Recognition of the response regulator YesN by an antibody Fv

The target is YesN, a two-component response regulator from Lachnospiraceae, possibly represented here by a single domain. Its site spans several helices and their connecting loops, mixing aromatic, aliphatic and charged side chains. All structures and binding effects described here are calculated, and none is measured.

Target: MHEEDSQYTPVVRQIMAEVQQNYKEDMNLKTLAYKYHMNASYLGQIFQKEVGCSFAQYLSNTKNGIAKELILNTNMKINDIAKQVGYPDTSYFYRKFKQCYGLSPASLRDMKKY

Starting antibody: VH: EVQLVQSGPELKKPGASVKVSCKASGYLITDYDLNWVRQAPGQGLEWMGWINPDTGETTYADDFKGRFVFSLDTSVSTAYLQISSLKAEDTAVYYCERNYGSDNWGQGTLVTVSS VL: DIQVTQSPSSLSASVGDRVTITCITSTDIYDVLNWYQQKPGKVPKLLISGGDRLQPGVPSRFSGSGSGTDFTLTISSLQPEDVATYYCLQGYTDPLTFGQGTKVEIK

In silico complex, binder last:
């Protein structure tokens, strides 16, 4: 993390920080590009070049990481976890979580019981 | 405002191909997966599959593997469904759908396959 | 693939009646079931996500319940504008699977 911080332009670093702070919100690159007075396509290109994944993937990874922590460390219902991390549709959450970790939220929950 | 606007109706002969477009506005198309759903005349809804427009990853239901191809052109914010070797049983309305945040459906594209 | 059996396939009821529609899945899908409404000549509309979560703008007479394999959509007091075909969708694992639909009519 520290070494990687030196490789980020200020706007990319700021966007990464906004994701970590506001991942629950409906964030998208178009809105962020407007906020920073940048072309959205250009911002997406530099974000992917510097971070190594798209903004959408970075946001998804952040939400899924928090969701994974909640699954492992609490007894919250999966539907409530999805909502809390900013996935209002549980089916979509299951798809994105499986894409990220290779197993469903429910399967991970079942594994922690052991 | 999020909108999905699909191309107009198609009348095709068996064996031809068709390409249905689904143009997204009000959001960056790479932000959310899209589903494709089929509805034959007088019949129920049939999930065809989805595309992740960020990675290009696709999944197809078994009945739609082969002749049905999802694709994307992000430069024009448009997803496509291409159906090759059309058969009469492909006659249906085809929907694109985004199910994240707000539920958004395209208006549907009627594809009619007739001799 | 997960099979989804929706019942009844059609029903006819009076205005004000309580209507229930059920979906039964071939395997445990936890709470990952959506309900859609399709009025004649219209595109489908999401009513309920995750078994019981009512979508914004959907009248409170609609409710969903159940988990595991058995799910129910209830219309507490049927209204004329509720004439539609209703579908459930299991969203737990690909391929996603719609129920065959329930056509609701007014007597």
């Amino acid at each position: 993390m520290h070494e990687e911080d030196s490789q980020y332009t200020p706007v990319v670093r700021q966007i990464m920080a906004e994701v970590q702070q506001n991942y629950k919100e409906d964030m998208n690159l178009k809105t962020l590009a407007y906020k920073y007075h940048m072309n959205a396509s250009y911002l997406g290109q530099i974000f992917q070049k510097e971070v190594g994944c798209s903004f959408a993937q970075y946001l998804s990874n952040t939400k899924n990481g928090i969701a994974k922590e909640l699954i492992l460390n609490t007894n919250m219902k999966i539907n409530d976890i999805a909502k809390q991390v900013g996935y209002p549709d549980t089916s979509y959450f299951y798809r994105k979580f499986k894409q990220c970790y290779g197993l469903s939220p429910a399967s991970l929950r079942d594994m922690k019981k052991y | 405002e999020v909108q999905l606007v699909q191309s107009g109706p198609e009348l095709k002969k068996p064996g031809a191909s068709v390409k249905v477009s689904c143009k997204a506005s009000g959001y960056l198309i790479t932000d959310y997966d899209l589903n494709w759903v089929r509805q034959a005349p007088g019949q129920g809804l049939e999930w065809m599959g989805w595309i992740n427009p960020d990675t290009g990853e696709t999944t197809y239901a078994d009945d739609f593997k082969g002749r049905f191809v999802f694709s994307l052109d992000t430069s024009v914010s448009t997803a496509y469904l291409q159906i090759s070797s059309l058969k009469a049983e492909d006659t249906a309305v085809y929907y694109c759908e985004r199910n994240y945040g707000s539920d958004n459906w395209g208006q549907g594209t009627l594809v009619t396959v007739s001799s | 693939d997960i099979q989804v059996t929706q019942s009844p396939s059609s029903l006819s009821a009076s205005v004000g009646d309580r209507v229930t529609i059920t979906c039964i899945t071939s395997t445990d899908i936890y709470d990952v079931l959506n309900w859609y409404q399709q009025k004649p000549g219209k595109v489908p509309k999401l009513l309920i996500s995750g078994g019981d979560r009512l979508q914004p703008g959907v009248p409170s007479r609609f409710s969903g319940s159940g988990s595991g394999t058995d799910f129910t959509l209830t219309i507490s007091s049927l209204q004329p504008e509720d004439v539609a075909t209703y579908y459930c969708l299991q969203g737990y694992t690909d391929p996603l699977t719609f129920g065959q639909g329930t056509k609701v009519e007014i007597k």

Numbering runs sequentially along each chain. Antibody residues are marked heavy or light, and unmarked residues belong to the target. Each trial modifies the parent, the best design so far.

The first trial combines heavy Leu28Met and heavy Asn99Gln, where the leucine packs against Leu29 and the asparagine hydrogen-bonds to Asp89. The pair is predicted to be advantageous and becomes the parent. Methionine keeps the Leu29 contact. Glutamine, one carbon longer, still bonds to Asp89 while reaching Arg95 and Tyr92, which may explain the gain.

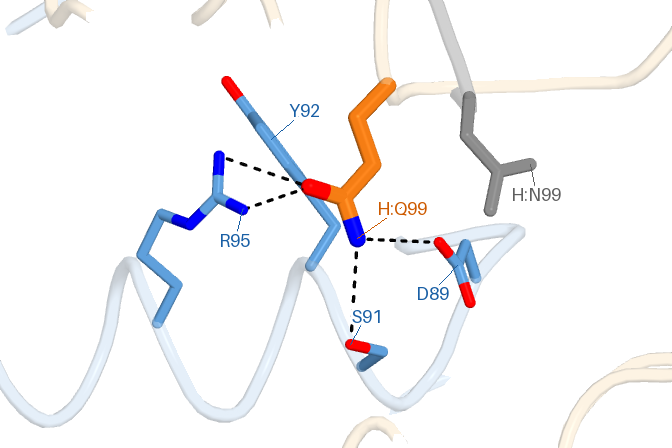
Heavy Asn99Gln near Asp89, Tyr92 and Arg95, with the old side chain gray, the new one orange and target residues blue. In every panel, a dashed line is a polar contact in that particular model; the text counts only contacts that most of the models share.

Trial 2 makes heavy Asp33Asn and light Arg53Asn. The aspartate forms salt bridges with Arg95 and Lys96 and contacts Tyr92 and Gln99; the arginine touches Lys83, Tyr87 and Pro88. The result is predicted to be severely damaging. No reliable binding arrangement emerges, plausibly because a neutral amide cannot replace the charge facing two basic residues.

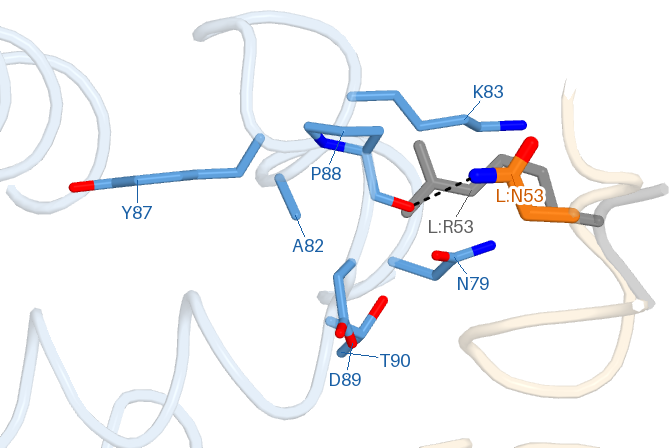
Light Arg53Asn near Lys83, Tyr87 and Pro88.

Trial 3 changes heavy Asp31Leu, beside Ala56, and heavy Tyr100Asn, whose ring lies against Pro88 and Tyr92 and bonds to the Gly86 backbone. Predicted to be advantageous, both changes are kept. Leucine covers Ala56 and Leu59, a nonpolar patch that probably suits it better than a carboxylate. Asparagine retains only Tyr92, while heavy Met28 gains Asn28 and Phe55.

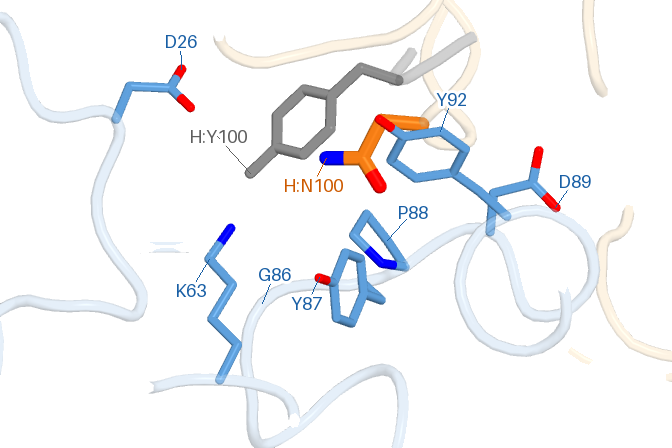
Heavy Tyr100Asn near Gly86, Pro88 and Tyr92.

Trial 4 joins heavy Asp33Ser to light Asp31Gly, Asp52Phe and Tyr92Asp. Heavy Asp33 pairs with Arg95 and Lys96, light Asp31 grazes Asn79 and Thr90, light Asp52 pairs with Lys77, and light Tyr92 contacts Tyr94 and Lys98. The set is predicted to be severely damaging, and the model cannot place the antibody with confidence. Losing three salt bridges is a likely cause, though no change is isolated.

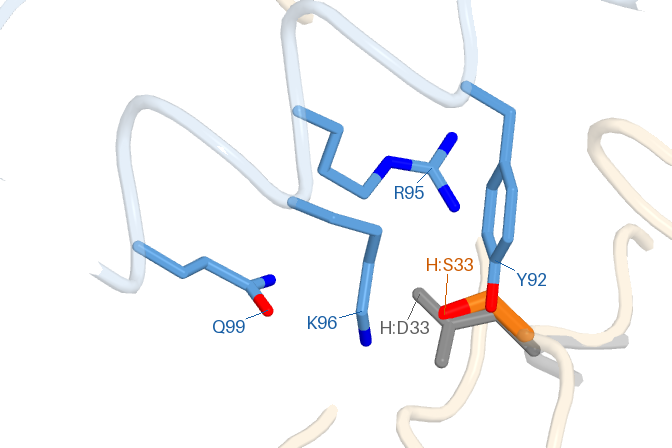
Heavy Asp33Ser, laid onto the parent's pose, near Tyr92, Arg95 and Lys96.

Trial 5 combines heavy Ile29Phe with light Val32Ala, Arg53Ser and Leu96Tyr. The isoleucine has no steady target contact, the valine touches Thr90, Ser91 and Tyr94, the arginine lies between Asp80 and Lys83, and the leucine brushes Ser91 and Arg95. This combination is predicted to be advantageous and becomes the parent. The tyrosine hydrogen-bonds to Arg95 and the Ser91 backbone, and serine removes a positive charge beside Lys83. Alanine touches only Tyr94, perhaps making room for light Asp31, which now bonds to Tyr94 and the Asn79 backbone. The phenylalanine makes no lasting contact.

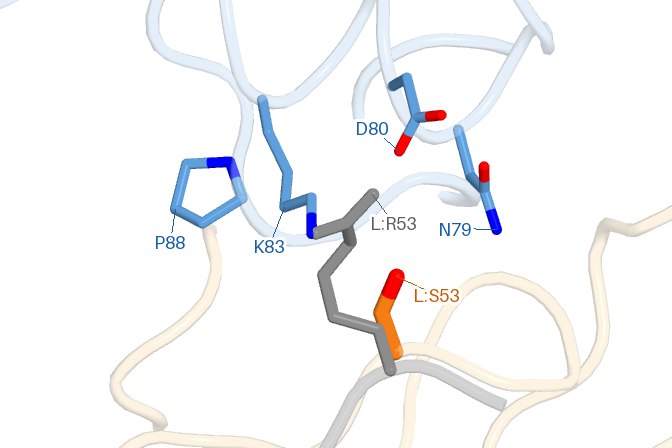
Light Arg53Ser near Asp80 and Lys83.

Trial 6 makes heavy Met28Ile and heavy Asn100Tyr. In the parent, methionine covers Asn28, Leu29 and Phe55, and asparagine rests against Tyr87, Pro88 and Tyr92. The changes are predicted to be damaging. Isoleucine keeps all three partners, but tyrosine trades Tyr87 and Tyr92 for Asp26, suggesting that the ring fits less well.

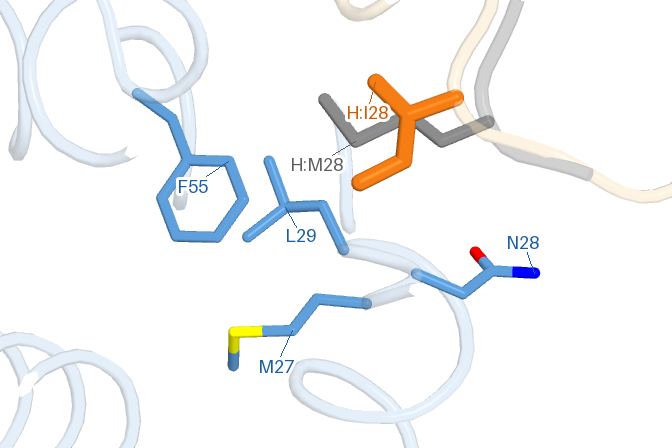
Heavy Met28Ile near Asn28, Leu29 and Phe55.

In trial 7, heavy Met28Glu alters the same methionine, and light Tyr92Asn removes a ring that contacts Tyr94, Lys98 and Ser104. A damaging effect is predicted. Glutamate bonds to the Leu29 backbone but loses Phe55, and asparagine merely skims Tyr94. Both probably surrender useful packing.

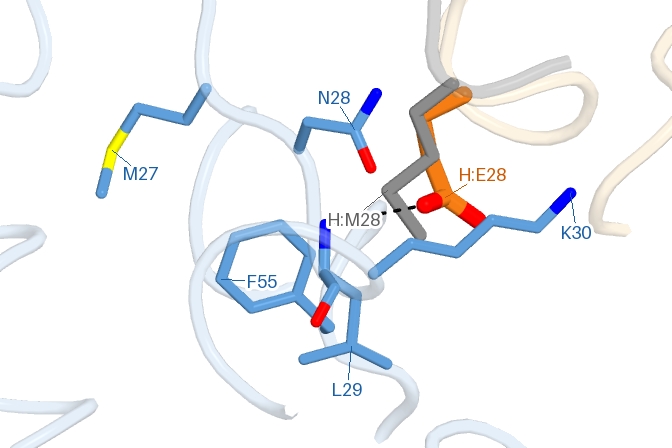
Heavy Met28Glu near Leu29 and Phe55.

Trial 8 pairs heavy Tyr32Phe, at a hydrogen bond to Asp26, with heavy Asn52Lys, at a faint contact with Lys96. Together they are predicted to be damaging. Phenylalanine lacks the hydroxyl for that bond, and the new lysine sits near Lys96, where repulsion is likely.

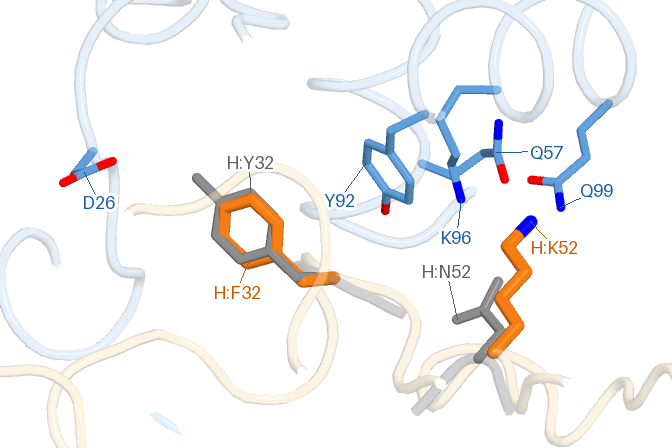
Heavy Tyr32Phe and Asn52Lys near Asp26 and Lys96.

Trial 9 makes light Ser53Arg and light Gly91Ile. The serine just reaches Asn79 and Lys83, and the glycine Ser91 and Tyr94. The outcome is predicted to be severely damaging, with no dependable model of the complex. Since earlier parents accommodate the arginine, crowding by isoleucine is the likelier cause.

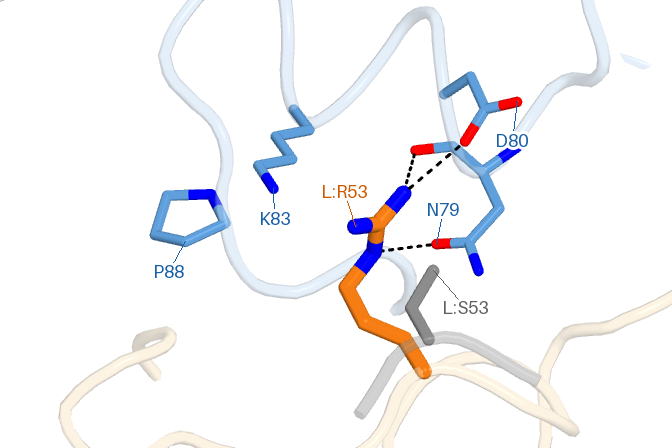
Light Ser53Arg near Asn79, Asp80 and Lys83.

Trial 10 combines heavy Leu31Met, on Ala56 and Leu59, with light Gly50His, whose backbone bonds to Asn79. These too are predicted to be severely damaging. Methionine keeps the patch, and histidine makes new contacts from Pro88 to Thr90, but light Asp31 and Ala32 lose their hold on Tyr94. The added bulk may displace the neighboring loop.

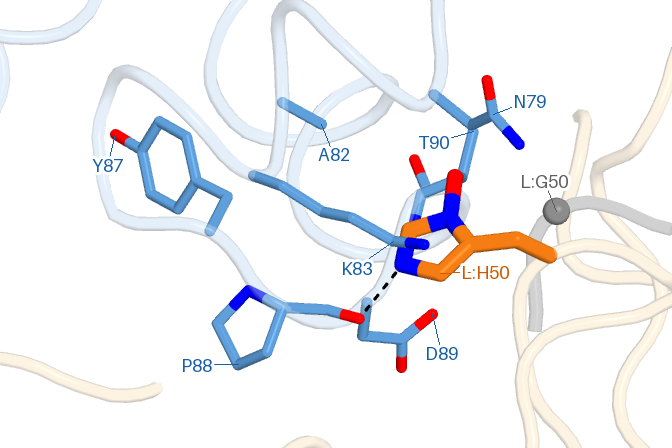
Light Gly50His near Asn79, Pro88, Asp89 and Thr90.

Trial 11 introduces heavy Asn52Glu, close to Lys96, and light Tyr30Ala, where the tyrosine packs against Ala106 and bonds to Asp110. The prediction is that the pair is damaging. Glutamate gains a salt bridge to Lys96, but alanine touches only Tyr94 and several hydrogen bonds elsewhere disappear. These losses apparently outweigh the new charge pair.

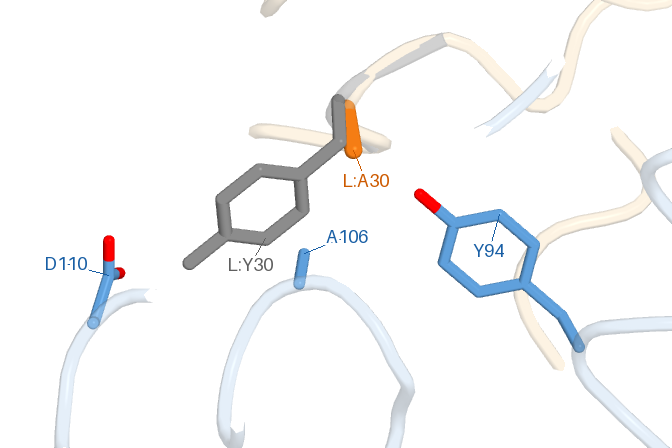
Light Tyr30Ala near Tyr94, Ala106 and Asp110.

Trial 12 restores two starting residues through heavy Met28Leu, on the Leu29 patch, and light Ala32Val, against Tyr94. The reversal is predicted to be damaging. Leucine misses Asn28. Valine regains Thr90 and Ser91, yet light Asp31 loses both hydrogen bonds, consistent with its needing a small neighbor.

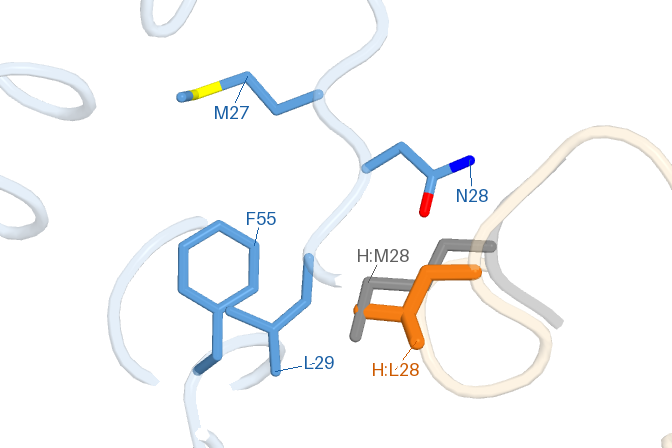
Heavy Met28Leu near Asn28, Leu29 and Phe55.

Trial 13 makes light Asp31Val and light Ser49Lys, replacing residues that bond to Asn79 and Tyr94 and to the Pro88 backbone, respectively. The variant is predicted to be damaging. Neither replacement keeps those bonds, and light-chain links to Asp89 and Lys77 also vanish, suggesting an interdependent polar network.

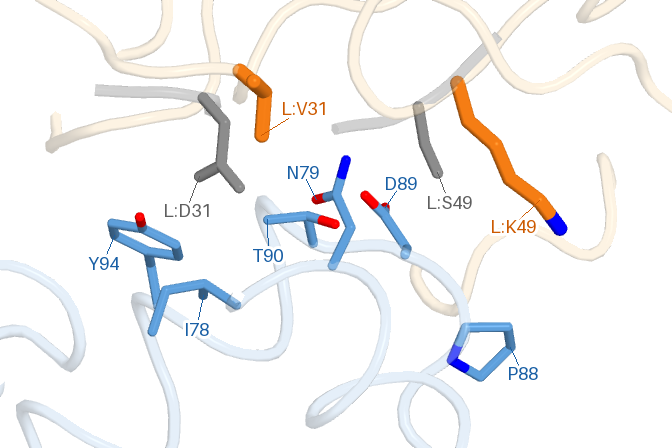
Light Asp31Val and Ser49Lys near Asn79, Pro88 and Tyr94.

In trial 14, heavy Tyr27Leu and heavy Thr30Ile replace residues that only brush Asn28 and Ala56, respectively. Their joint effect is predicted to be damaging. Leucine gains contacts with Asn28, Lys30 and Thr31, while isoleucine adds nothing. Heavy Met28, however, leaves Leu29 and Phe55, probably a poor exchange.

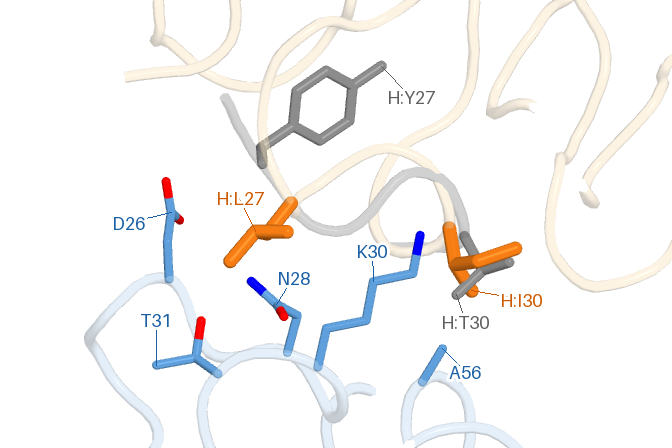
Heavy Tyr27Leu and Thr30Ile near Asn28, Lys30, Thr31 and Ala56.

Trial 15 couples light Gly50Val, at the backbone bond to Asn79, with light Tyr96His, at the bonds to Ser91 and Arg95. A severely damaging result is predicted. All these bonds disappear, and light Asp31 and Ala32 again release Tyr94. Histidine seems too short, and valine may crowd the space that glycine leaves open.

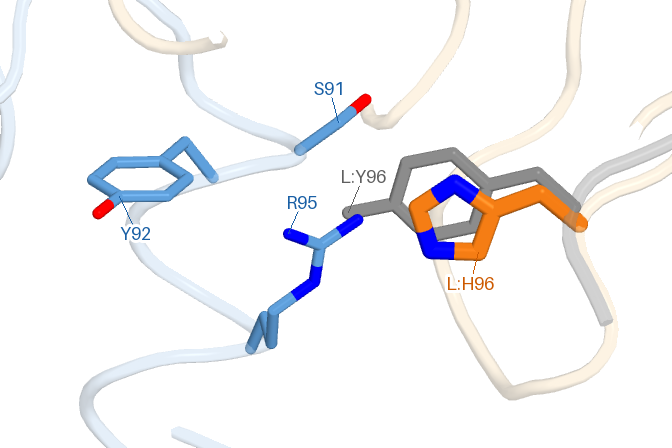
Light Tyr96His near Ser91 and Arg95.

Trial 16 makes heavy Leu31Ile, against Ala56 and Leu59, and light Ala32Lys, against Tyr94. The changes are predicted to be damaging. Isoleucine keeps both partners and lysine adds Thr90, but light Asp31 loses its bond to the Asn79 backbone and light Tyr30 leaves Ala106. Bulk at light 32 may again disturb the loop.

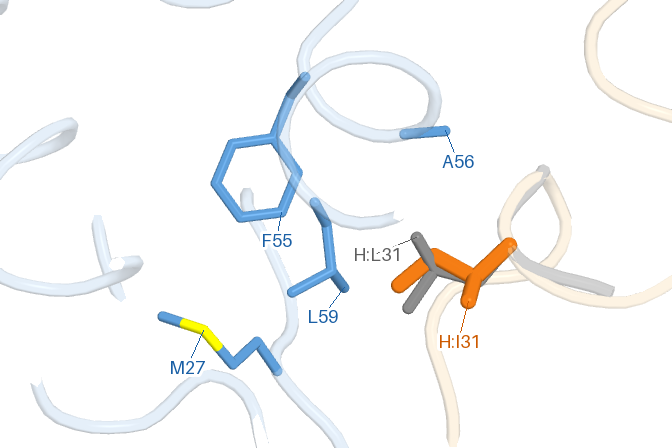
Heavy Leu31Ile near Ala56 and Leu59.

The best design comes from trial 5 and carries the changes of trials 1, 3 and 5. Its modelled interface is confident, and it is predicted to bind far better than the starting antibody.

Final antibody: VH: EVQLVQSGPELKKPGASVKVSCKASGYMFTLYDLNWVRQAPGQGLEWMGWINPDTGETTYADDFKGRFVFSLDTSVSTAYLQISSLKAEDTAVYYCERQNGSDNWGQGTLVTVSS VL: DIQVTQSPSSLSASVGDRVTITCITSTDIYDALNWYQQKPGKVPKLLISGGDSLQPGVPSRFSGSGSGTDFTLTISSLQPEDVATYYCLQGYTDPYTFGQGTKVEIK

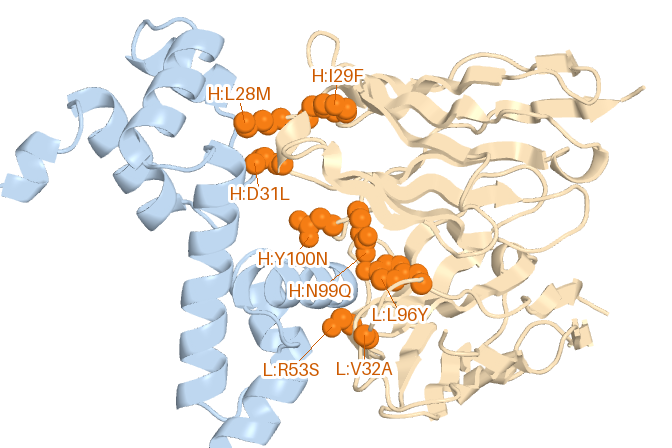
The final complex, with the target pale blue, the antibody pale orange and side chains that differ from the start as orange spheres.

Because the changes come in groups, the preferences at single positions remain inferences. In the heavy chain, the predictions favor an acidic Asp33 facing Arg95 and Lys96, with nonpolar Met28 and Leu31 covering the patches at Leu29 and Leu59. They also favor the hydroxyl of heavy Tyr32 at Asp26, and the amides of heavy Gln99 and Asn100 beside Tyr92.

In the light chain, they favor tyrosines at 30, 92 and 96 for combined packing and hydrogen bonding, and polar Asp31, Ser49 and Asp52 along the surface formed by Lys77, Asn79, Pro88 and Tyr94. Light positions 32, 50 and 91 appear to need small side chains. Bulk at those positions is best avoided, as are positive charges beside Lys83 or Lys96 and new contacts won by dislodging established ones.